# Side-chain choices for a nanobody against tRNA 2-thiouridine synthesizing protein A

How does a nanobody grip a surface where acids and bases crowd around small hydrophobic groups? That was the problem posed by this site on tRNA 2-thiouridine synthesizing protein A. Covering nonpolar surface generally pays, but burying a nearby charge without a partner is costly.

The target sequence: MTGGPPPPAGGTEPARAEPARAEPARAVVDARGRRCPIPIIELARHLGDVEVGQLIELLADDPAAAADVAAWCRMRGHELVAAQHPPLGGDSYLVRRCR

The starting nanobody: EVQLVESGGGVVQPGGSLRLSCAASGFTMSDYRMYWYRQAAGIERELIASINNNGYPFYVKSVKGRFTISRDNSENTMYLQMNSLRAEDTGLYYCAKGESKDGTFLWYRPEDMDYWGQGTLVTVSS

Co-folded model of the target and the binder:
Amino acid sequence: MTGGPPPPAGGTEPARAEPARAEPARAVVDARGRRCPIPIIELARHLGDVEVGQLIELLADDPAAAADVAAWCRMRGHELVAAQHPPLGGDSYLVRRCR
Amino acid sequence: EVQLVESGGGVVQPGGSLRLSCAASGFTMSDYRMYWYRQAAGIERELIASINNNGYPFYVKSVKGRFTISRDNSENTMYLQMNSLRAEDTGLYYCAKGESKDGTFLWYRPEDMDYWGQGTLVTVSS
């Protein structure tokens, strides 16, 4: 059935190293080019694809997404860990699934 | 039987260009999000680019503007055009297939991929 071997073992953190300052997201919801409320709908649809405690990144262009993500996280009990607003667009919202 | 075969790797000087290919068999590539990962010596595989089932690309910051992912549905083949290559681009380049999903969702982490190619080596050295 499957054709390929599993990937080679990935590298691990160096021995005795401090944990990385920022935990990387496990997955991305890329909703650039979509108007609100679609980015939030897509985030909500896919948040359960990561485990509790893990991060998902939302990419969105609509400036309303900043307020909508923050409000959605508060309402649903999740954590908006970071937001970035690059001048060329493609705003990034890092969300931790809390429940 | 799903298979992915990369080709096009080689040795190139900094500032040069290469075009990688990933030929797929056993499934219709355009039904799925496809991924390019790379692995430098001593580190884990890292995502570099992805193309969704509708043809929209995603790039990580380190390659955005220099690499272009594309797909030829008639050949069931994905490509990675790599321009302005740097020494840090040296590594094994893998294509990968994830689960068929909508056009908005992608995985960052290699452990979430279903199938991998064998890899093609890119060496950027002066």
């Amino acid at each position: 059935m499957t054709g390929g071997p599993p990937p080679p073992a990935g590298g691990t953190e160096p021995a005795r190293a401090e944990p990385a300052r920022a935990e990387p997201a496990r997955a991305v919801v890329d909703a650039r080019g979509r108007r609100c409320p679609i980015p939030i709908i897509e985030l909500a649809r896919h948040l359960g694809d990561v485990e509790v405690g893990q991060l998902i990144e939302l990419l969105a262009d609509d400036p309303a997404a900043a307020a909508d993500v923050a409000a959605w996280c508060r309402m649903r009990g999740h954590e908006l860990v970071a937001a970035q607003h690059p001048p060329l667009g493609g705003d990034s919202y890092l969300v931790r699934r809390c429940r | 039987e799903v298979q992915l075969v990369e080709s096009g790797g080689g040795v190139v000087q900094p500032g040069g260009s290469l075009r990688l290919s990933c030929a797929a068999s056993g499934f219709t590539m355009s039904d799925y999000r496809m991924y390019w990962y790379r692995q430098a010596a001593g580190i884990e595989r890292e995502l570099i680019a992805s193309i969704n089932n509708n043809g929209y690309p995603f790039y990580v910051k380190s390659v955005k503007g220099r690499f272009t992912i594309s797909r030829d549905n008639s050949e069931n083949t994905m490509y990675l055009q790599m321009n302005s290559l740097r020494a840090e681009d040296t590594g094994l380049y893998y294509c990968a297939k994830g689960e068929s999903k909508d056009g908005t969702f992608l995985w960052y982490r290699p452990e979430d991929m279903d199938y991998w190619g064998q890899g093609t080596l890119v060496t950027v050295s002066s």

Every structure and outcome here came from computation, with no affinity measured. Numbering runs sequentially along each chain, without an antibody scheme. Each variant was built on, and compared with, the best design so far.

## D102N/Y115R

D102N/Y115R, in CDR3, was predicted to bind far worse and was dropped. Binder D102 had formed a salt bridge with target R45 and a hydrogen bond with H46, despite lying near the acidic E42, while binder Y115 had no lasting contact. Losing the aspartate's charge may have hurt, but the variant could not be placed reliably, and neither mutation was isolated.

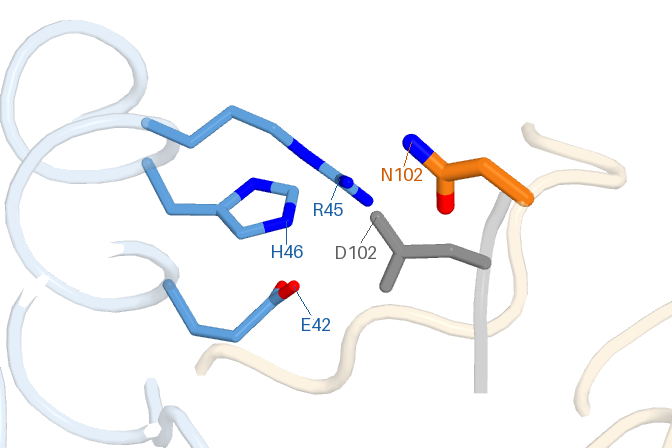
D102N overlaid on the earlier pose near target E42, R45 and H46, with the old side chain gray, the new one orange and target residues blue. Each close-up shows one of several predicted models, with close polar atoms joined by dashes; the discussion ignores those that don't recur across predictions.

## F58S

F58S, in CDR2, brought a large predicted loss. The phenylalanine had rested against target L59, and with serine the model found no convincing arrangement. A small hydroxyl group probably could not replace that hydrophobic cover, so F58 stayed.

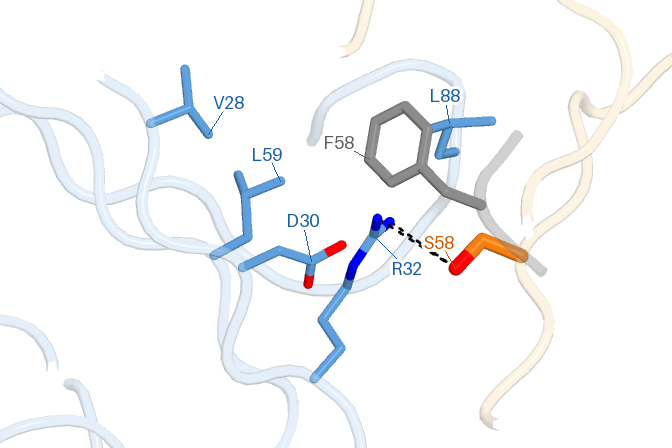
F58S beside target V28, D30, R32 and L59.

## R109H/Y115F

The CDR3 pair R109H/Y115F was less likely to bind, by the model, and was set aside. Histidine kept the arginine's packing against target R26 but lost its hydrogen bond to the P24 backbone. That was a plausible cause, although Y115F, with no steady target contact before or after, could have contributed.

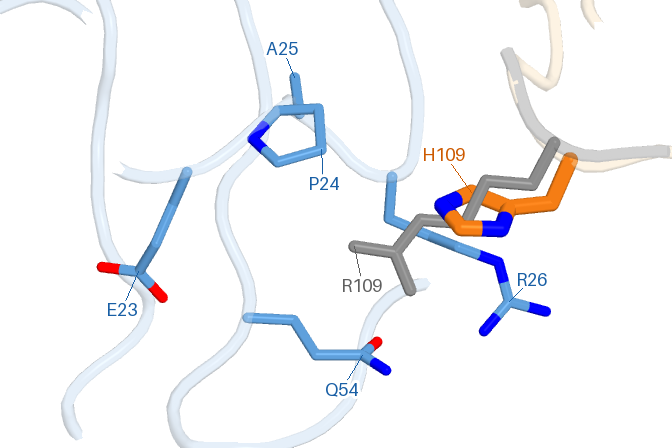
R109H near target P24, A25 and R26.

## F58D/T104D

F58D/T104D was predicted to be strongly deleterious and was discarded. Binder T104, in CDR3, had paired its backbone with target D30 and hydrogen-bonded to E42. No reliable complex emerged, but either mutation looked costly: one put an acid among acids, and the other replaced the ring on target L59 with a charge.

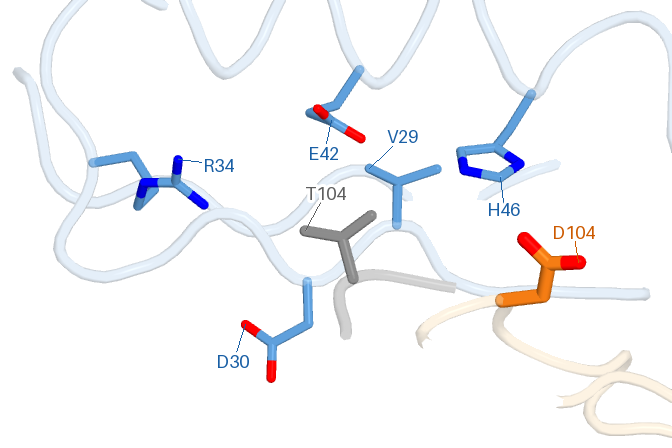
T104D overlaid on the earlier pose, near target D30, R34 and E42.

## D102I/T104Y

With D102I/T104Y, predicted binding fell sharply, and the starting design stood. Isoleucine could not reproduce the aspartate's polar bonds to target R45 and H46, and tyrosine may have fitted poorly beside E42. Without a trustworthy structure, both explanations remained inferences.

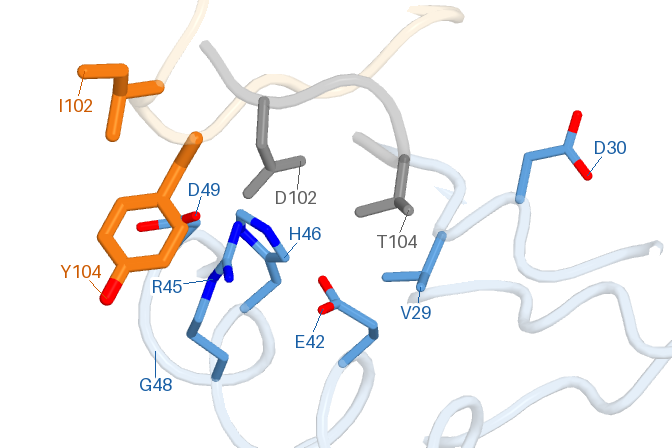
D102I/T104Y overlaid on the earlier pose, near target D30, E42, R45 and H46.

## Y56R

Y56R, in CDR2, was predicted to bind better and was carried forward. Tyrosine had made no steady contact. Arginine formed a salt bridge with target D30, hydrogen-bonded to the backbone of R32 and packed against that residue. These additions apparently outweighed the cost of bringing two positive charges together.

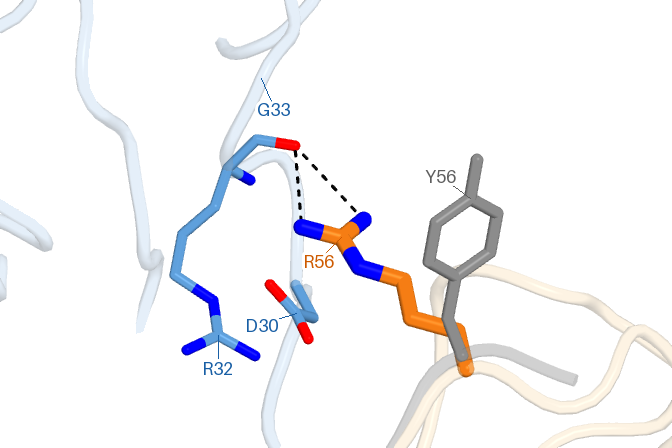
Y56R beside target D30, R32 and G33.

## T104W/R109W

T104W/R109W gave a predicted gain, and both mutations were kept. Binder W104 retained the backbone bond to target D30, gave up the hydrogen bond to E42, and lay against R34 and E42.

In the preceding model, binder R109 had only leaned on target R26. Tryptophan spread across A25, R26 and Q54 and hydrogen-bonded to the backbones of A25 and R26. Its broad ring seemed to suit this loop, though this variant alone could not divide the credit.

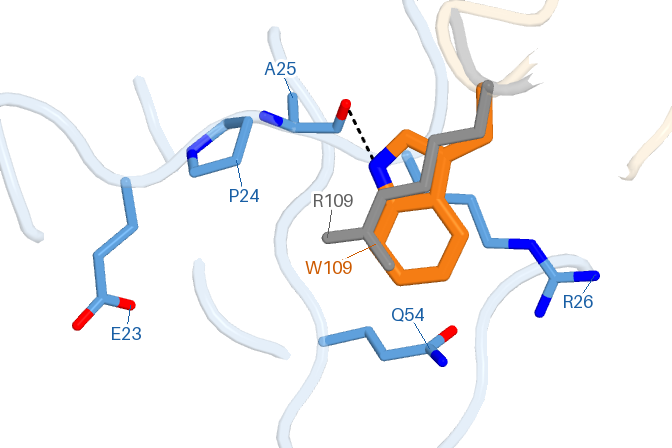
R109W among target P24, A25, R26 and Q54.

## L106G/Y108F

L106G/Y108F, in CDR3, was predicted to bind worse and was not retained. Glycine preserved the backbone bond to target V28 but lost leucine's packing there. Phenylalanine, lacking the hydroxyl, lost the hydrogen bond to target E57, as well as packing against A25, R26 and A27.

The nanobody also shifted, and its W109 lost backbone pairing with target R26 while gaining a bond to P24. Thinner packing and a more flexible loop could both have contributed.

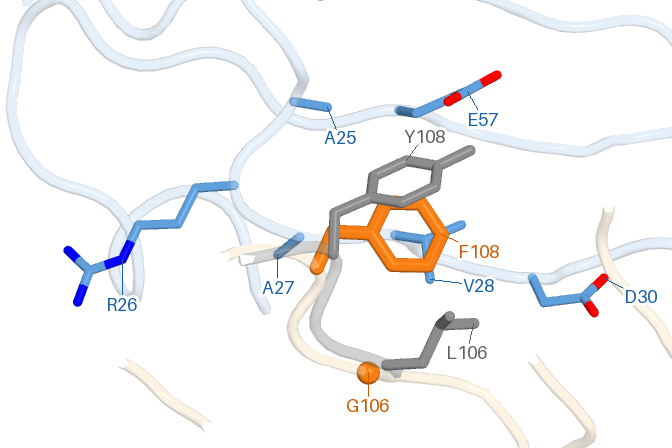
L106G/Y108F near target R26, A27, V28 and E57.

## F58W/Y108S

By the model, F58W/Y108S was far less likely to bind, so it was dropped. Serine removed a ring that had lain along target A25 through V28, and tryptophan may have been too bulky beside L59. The variant had no dependable placement to distinguish these possibilities.

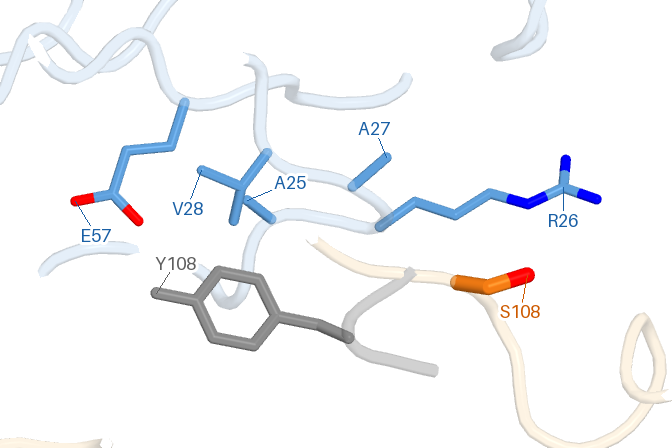
Y108S overlaid on the earlier pose, near target A25 through V28 and E57.

## M29F/W104S

M29F/W104S was predicted to be beneficial and became the best design so far. Serine surrendered tryptophan's packing but restored a hydrogen bond to target E42, keeping the backbone bond to D30. Binder position 29, in CDR1, had no steady target contact in either form, so contacts could not explain any part it played.

As the nanobody moved, its K101 gained packing against target D49 while its W107 lost it, and its Y108 traded packing on A25 and R26 for P24. A small hydroxyl at 104 may have allowed a better overall fit, but that mutation was not tested alone.

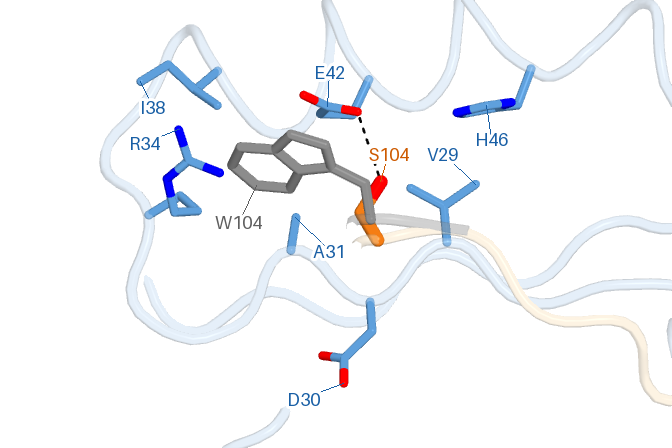
W104S near target D30, R34, E42 and H46.

## F105L

F105L, in CDR3, caused a large predicted loss and was rejected. Phenylalanine had touched both target A27 on the strand and the helical H46 and D49. Leucine reached only the latter pair, and binder K101 lost its salt bridge to D49. Despite some new contacts elsewhere, hydrophobicity alone seemed insufficient without the ring's reach.

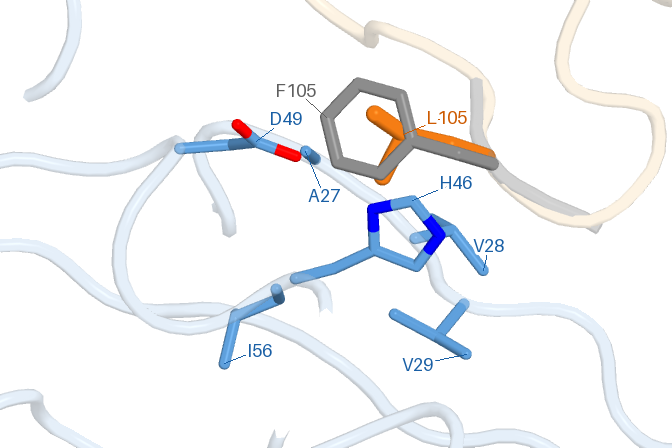
F105L among target A27, H46, D49 and I56.

## W109R

W109R was predicted to bind much worse, so tryptophan stayed. Arginine gained a salt bridge with target E23 but lost packing on A25 and Q54 and the bonds to the A25 and R26 backbones. The binder shifted, and its K101 separated from target D49. This single mutation showed that the model preferred tryptophan here, probably because its fit along the loop was worth more than an added charge pair.

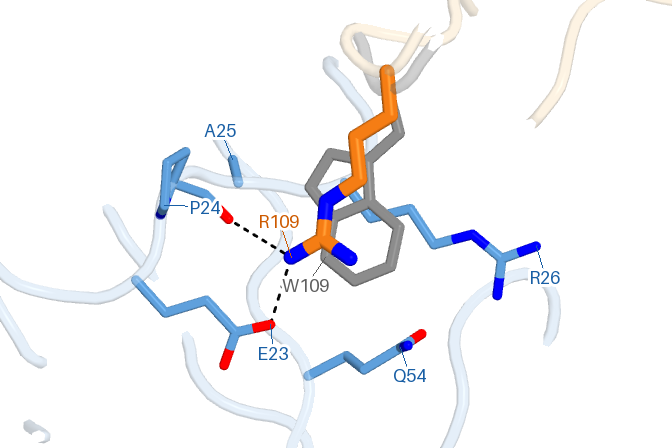
W109R near target E23, A25, R26 and Q54.

## L106Q

The model judged L106Q less likely to bind, and leucine was retained. Glutamine kept both the backbone bond and the packing with target V28, so local contacts did not explain the result. The cost may have come from a shift in the complex, in which binder Y108 lost contact with target P24, and binder W109 with P24 and Q54.

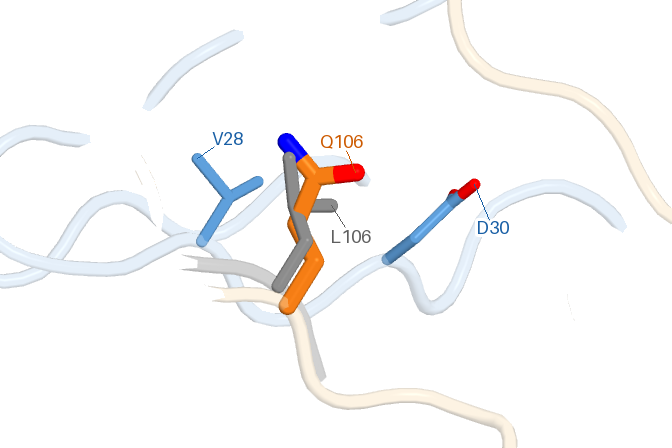
L106Q beside target V28 and D30.

## F105Q/D112W

A large predicted loss followed F105Q/D112W, and neither CDR3 mutation was kept. Together they removed the ring spanning target A27, H46 and D49 and the acid paired with target R26. Either loss could have mattered, and no credible complex was available to inspect.

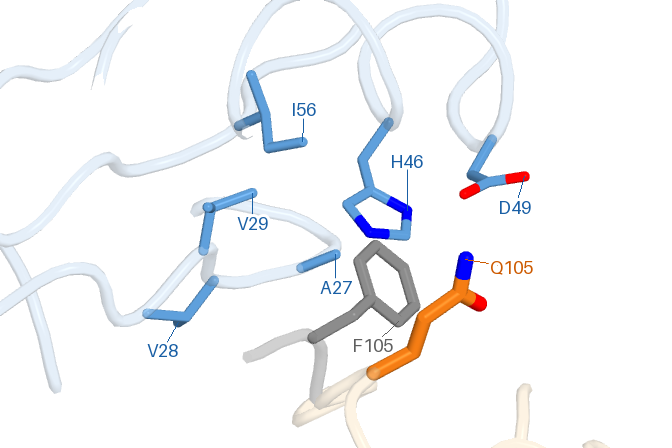
F105Q overlaid on the earlier pose, near target A27, H46 and D49.

## D102W

D102W was predicted to be strongly deleterious and was discarded. In the best design so far, the aspartate had packed against target H46 and hydrogen-bonded to it. The model could not settle on a position for the variant, perhaps because a bulky ring fitted badly against this polar helical face.

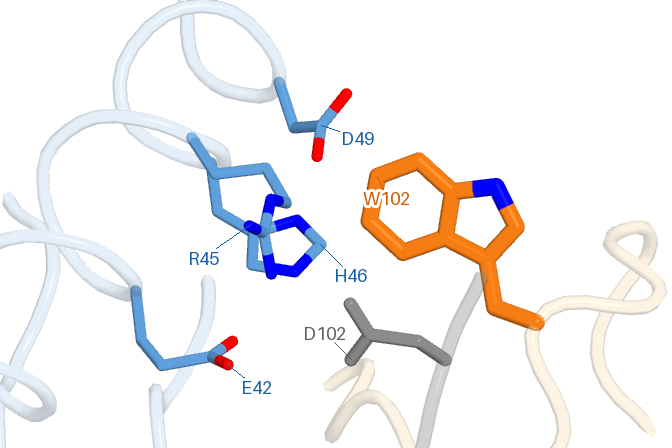
D102W overlaid on the earlier pose, near target E42, R45, H46 and D49.

## W107N/W109R

W107N/W109R made binding far less likely, by the model, and both CDR3 tryptophans stayed. Binder W107 had covered target R26 and A27, which asparagine merely grazed. Arginine at 109 only brushed R26 and D49, and the shifted binder lost its K101 salt bridge. Since W109R alone had been a large predicted loss, the separate cost of W107N remained unknown.

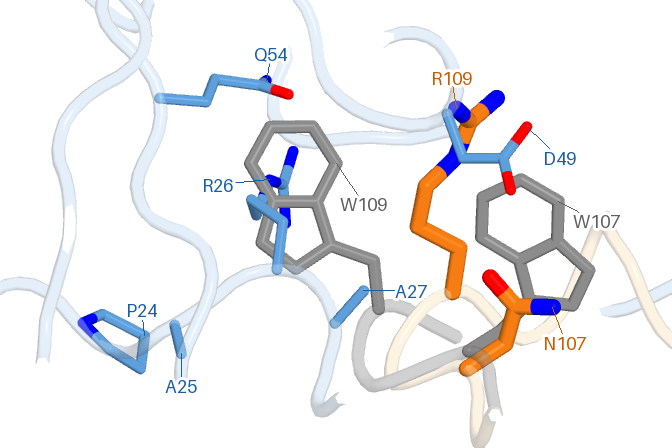
W107N/W109R near target A25, R26, A27 and D49.

## Y108K

Y108K was predicted to bind far worse and was not adopted. Tyrosine had packed against target P24 and paired its backbone with R26, whereas lysine yielded no reliable complex. Losing the ring, or adding positive charge near target R26, may have been responsible.

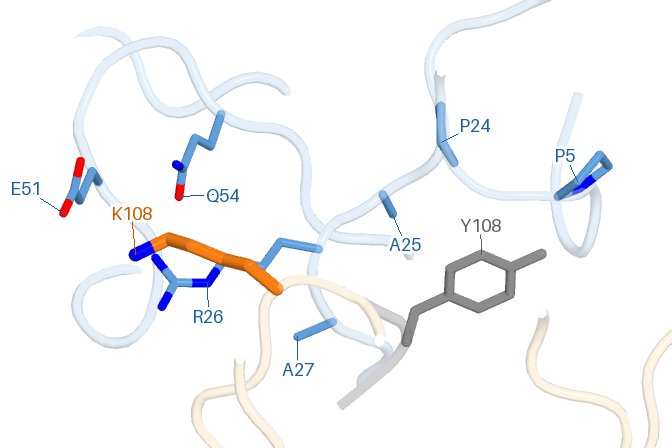
Y108K overlaid on the earlier pose, near target P24, A25 and R26.

## M29F/Y56R/T104S/R109W

The best design overall carried M29F/Y56R/T104S/R109W. It was predicted to bind far better than the start, with a confidently modelled interface.

Its sequence: EVQLVESGGGVVQPGGSLRLSCAASGFTFSDYRMYWYRQAAGIERELIASINNNGRPFYVKSVKGRFTISRDNSENTMYLQMNSLRAEDTGLYYCAKGESKDGSFLWYWPEDMDYWGQGTLVTVSS

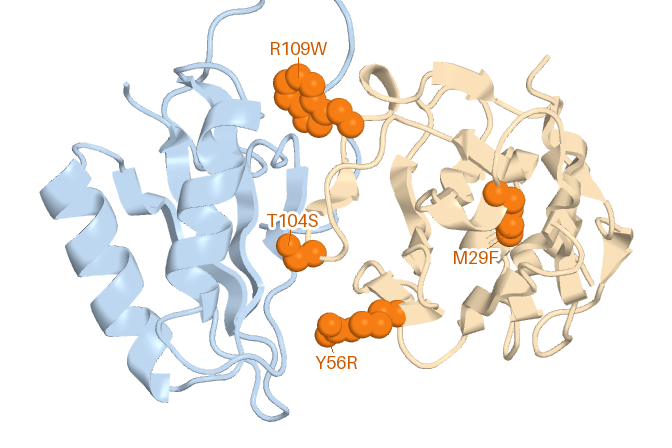
The whole final complex, with the target pale blue, the binder pale orange and side chains that differ from the start as orange spheres.

What did this target want? The predictions favored a CDR3 that paired backbones with target D30, V28 and R26 through binder positions 104, 106, 108 and 109. Along that stretch they favored phenylalanine at 105 to span strand and helix, leucine at 106, and tyrosine at 108 and tryptophan at 109 against the target loop. W107 added packing, though it was never tested alone.

Around this core, the preferred binder had F58 over target V28 and L59, R56 reaching the R32 backbone, and a small acid at 102 beside H46. With less direct support, it also had a small hydroxyl at 104 for target E42, and K101 and D112 paired with target D49 and R26, respectively.

The predictions argued against shrinking the rings at 58 and 105, putting positive charges at 108 or 109, making 106 polar, or adding bulk at 102.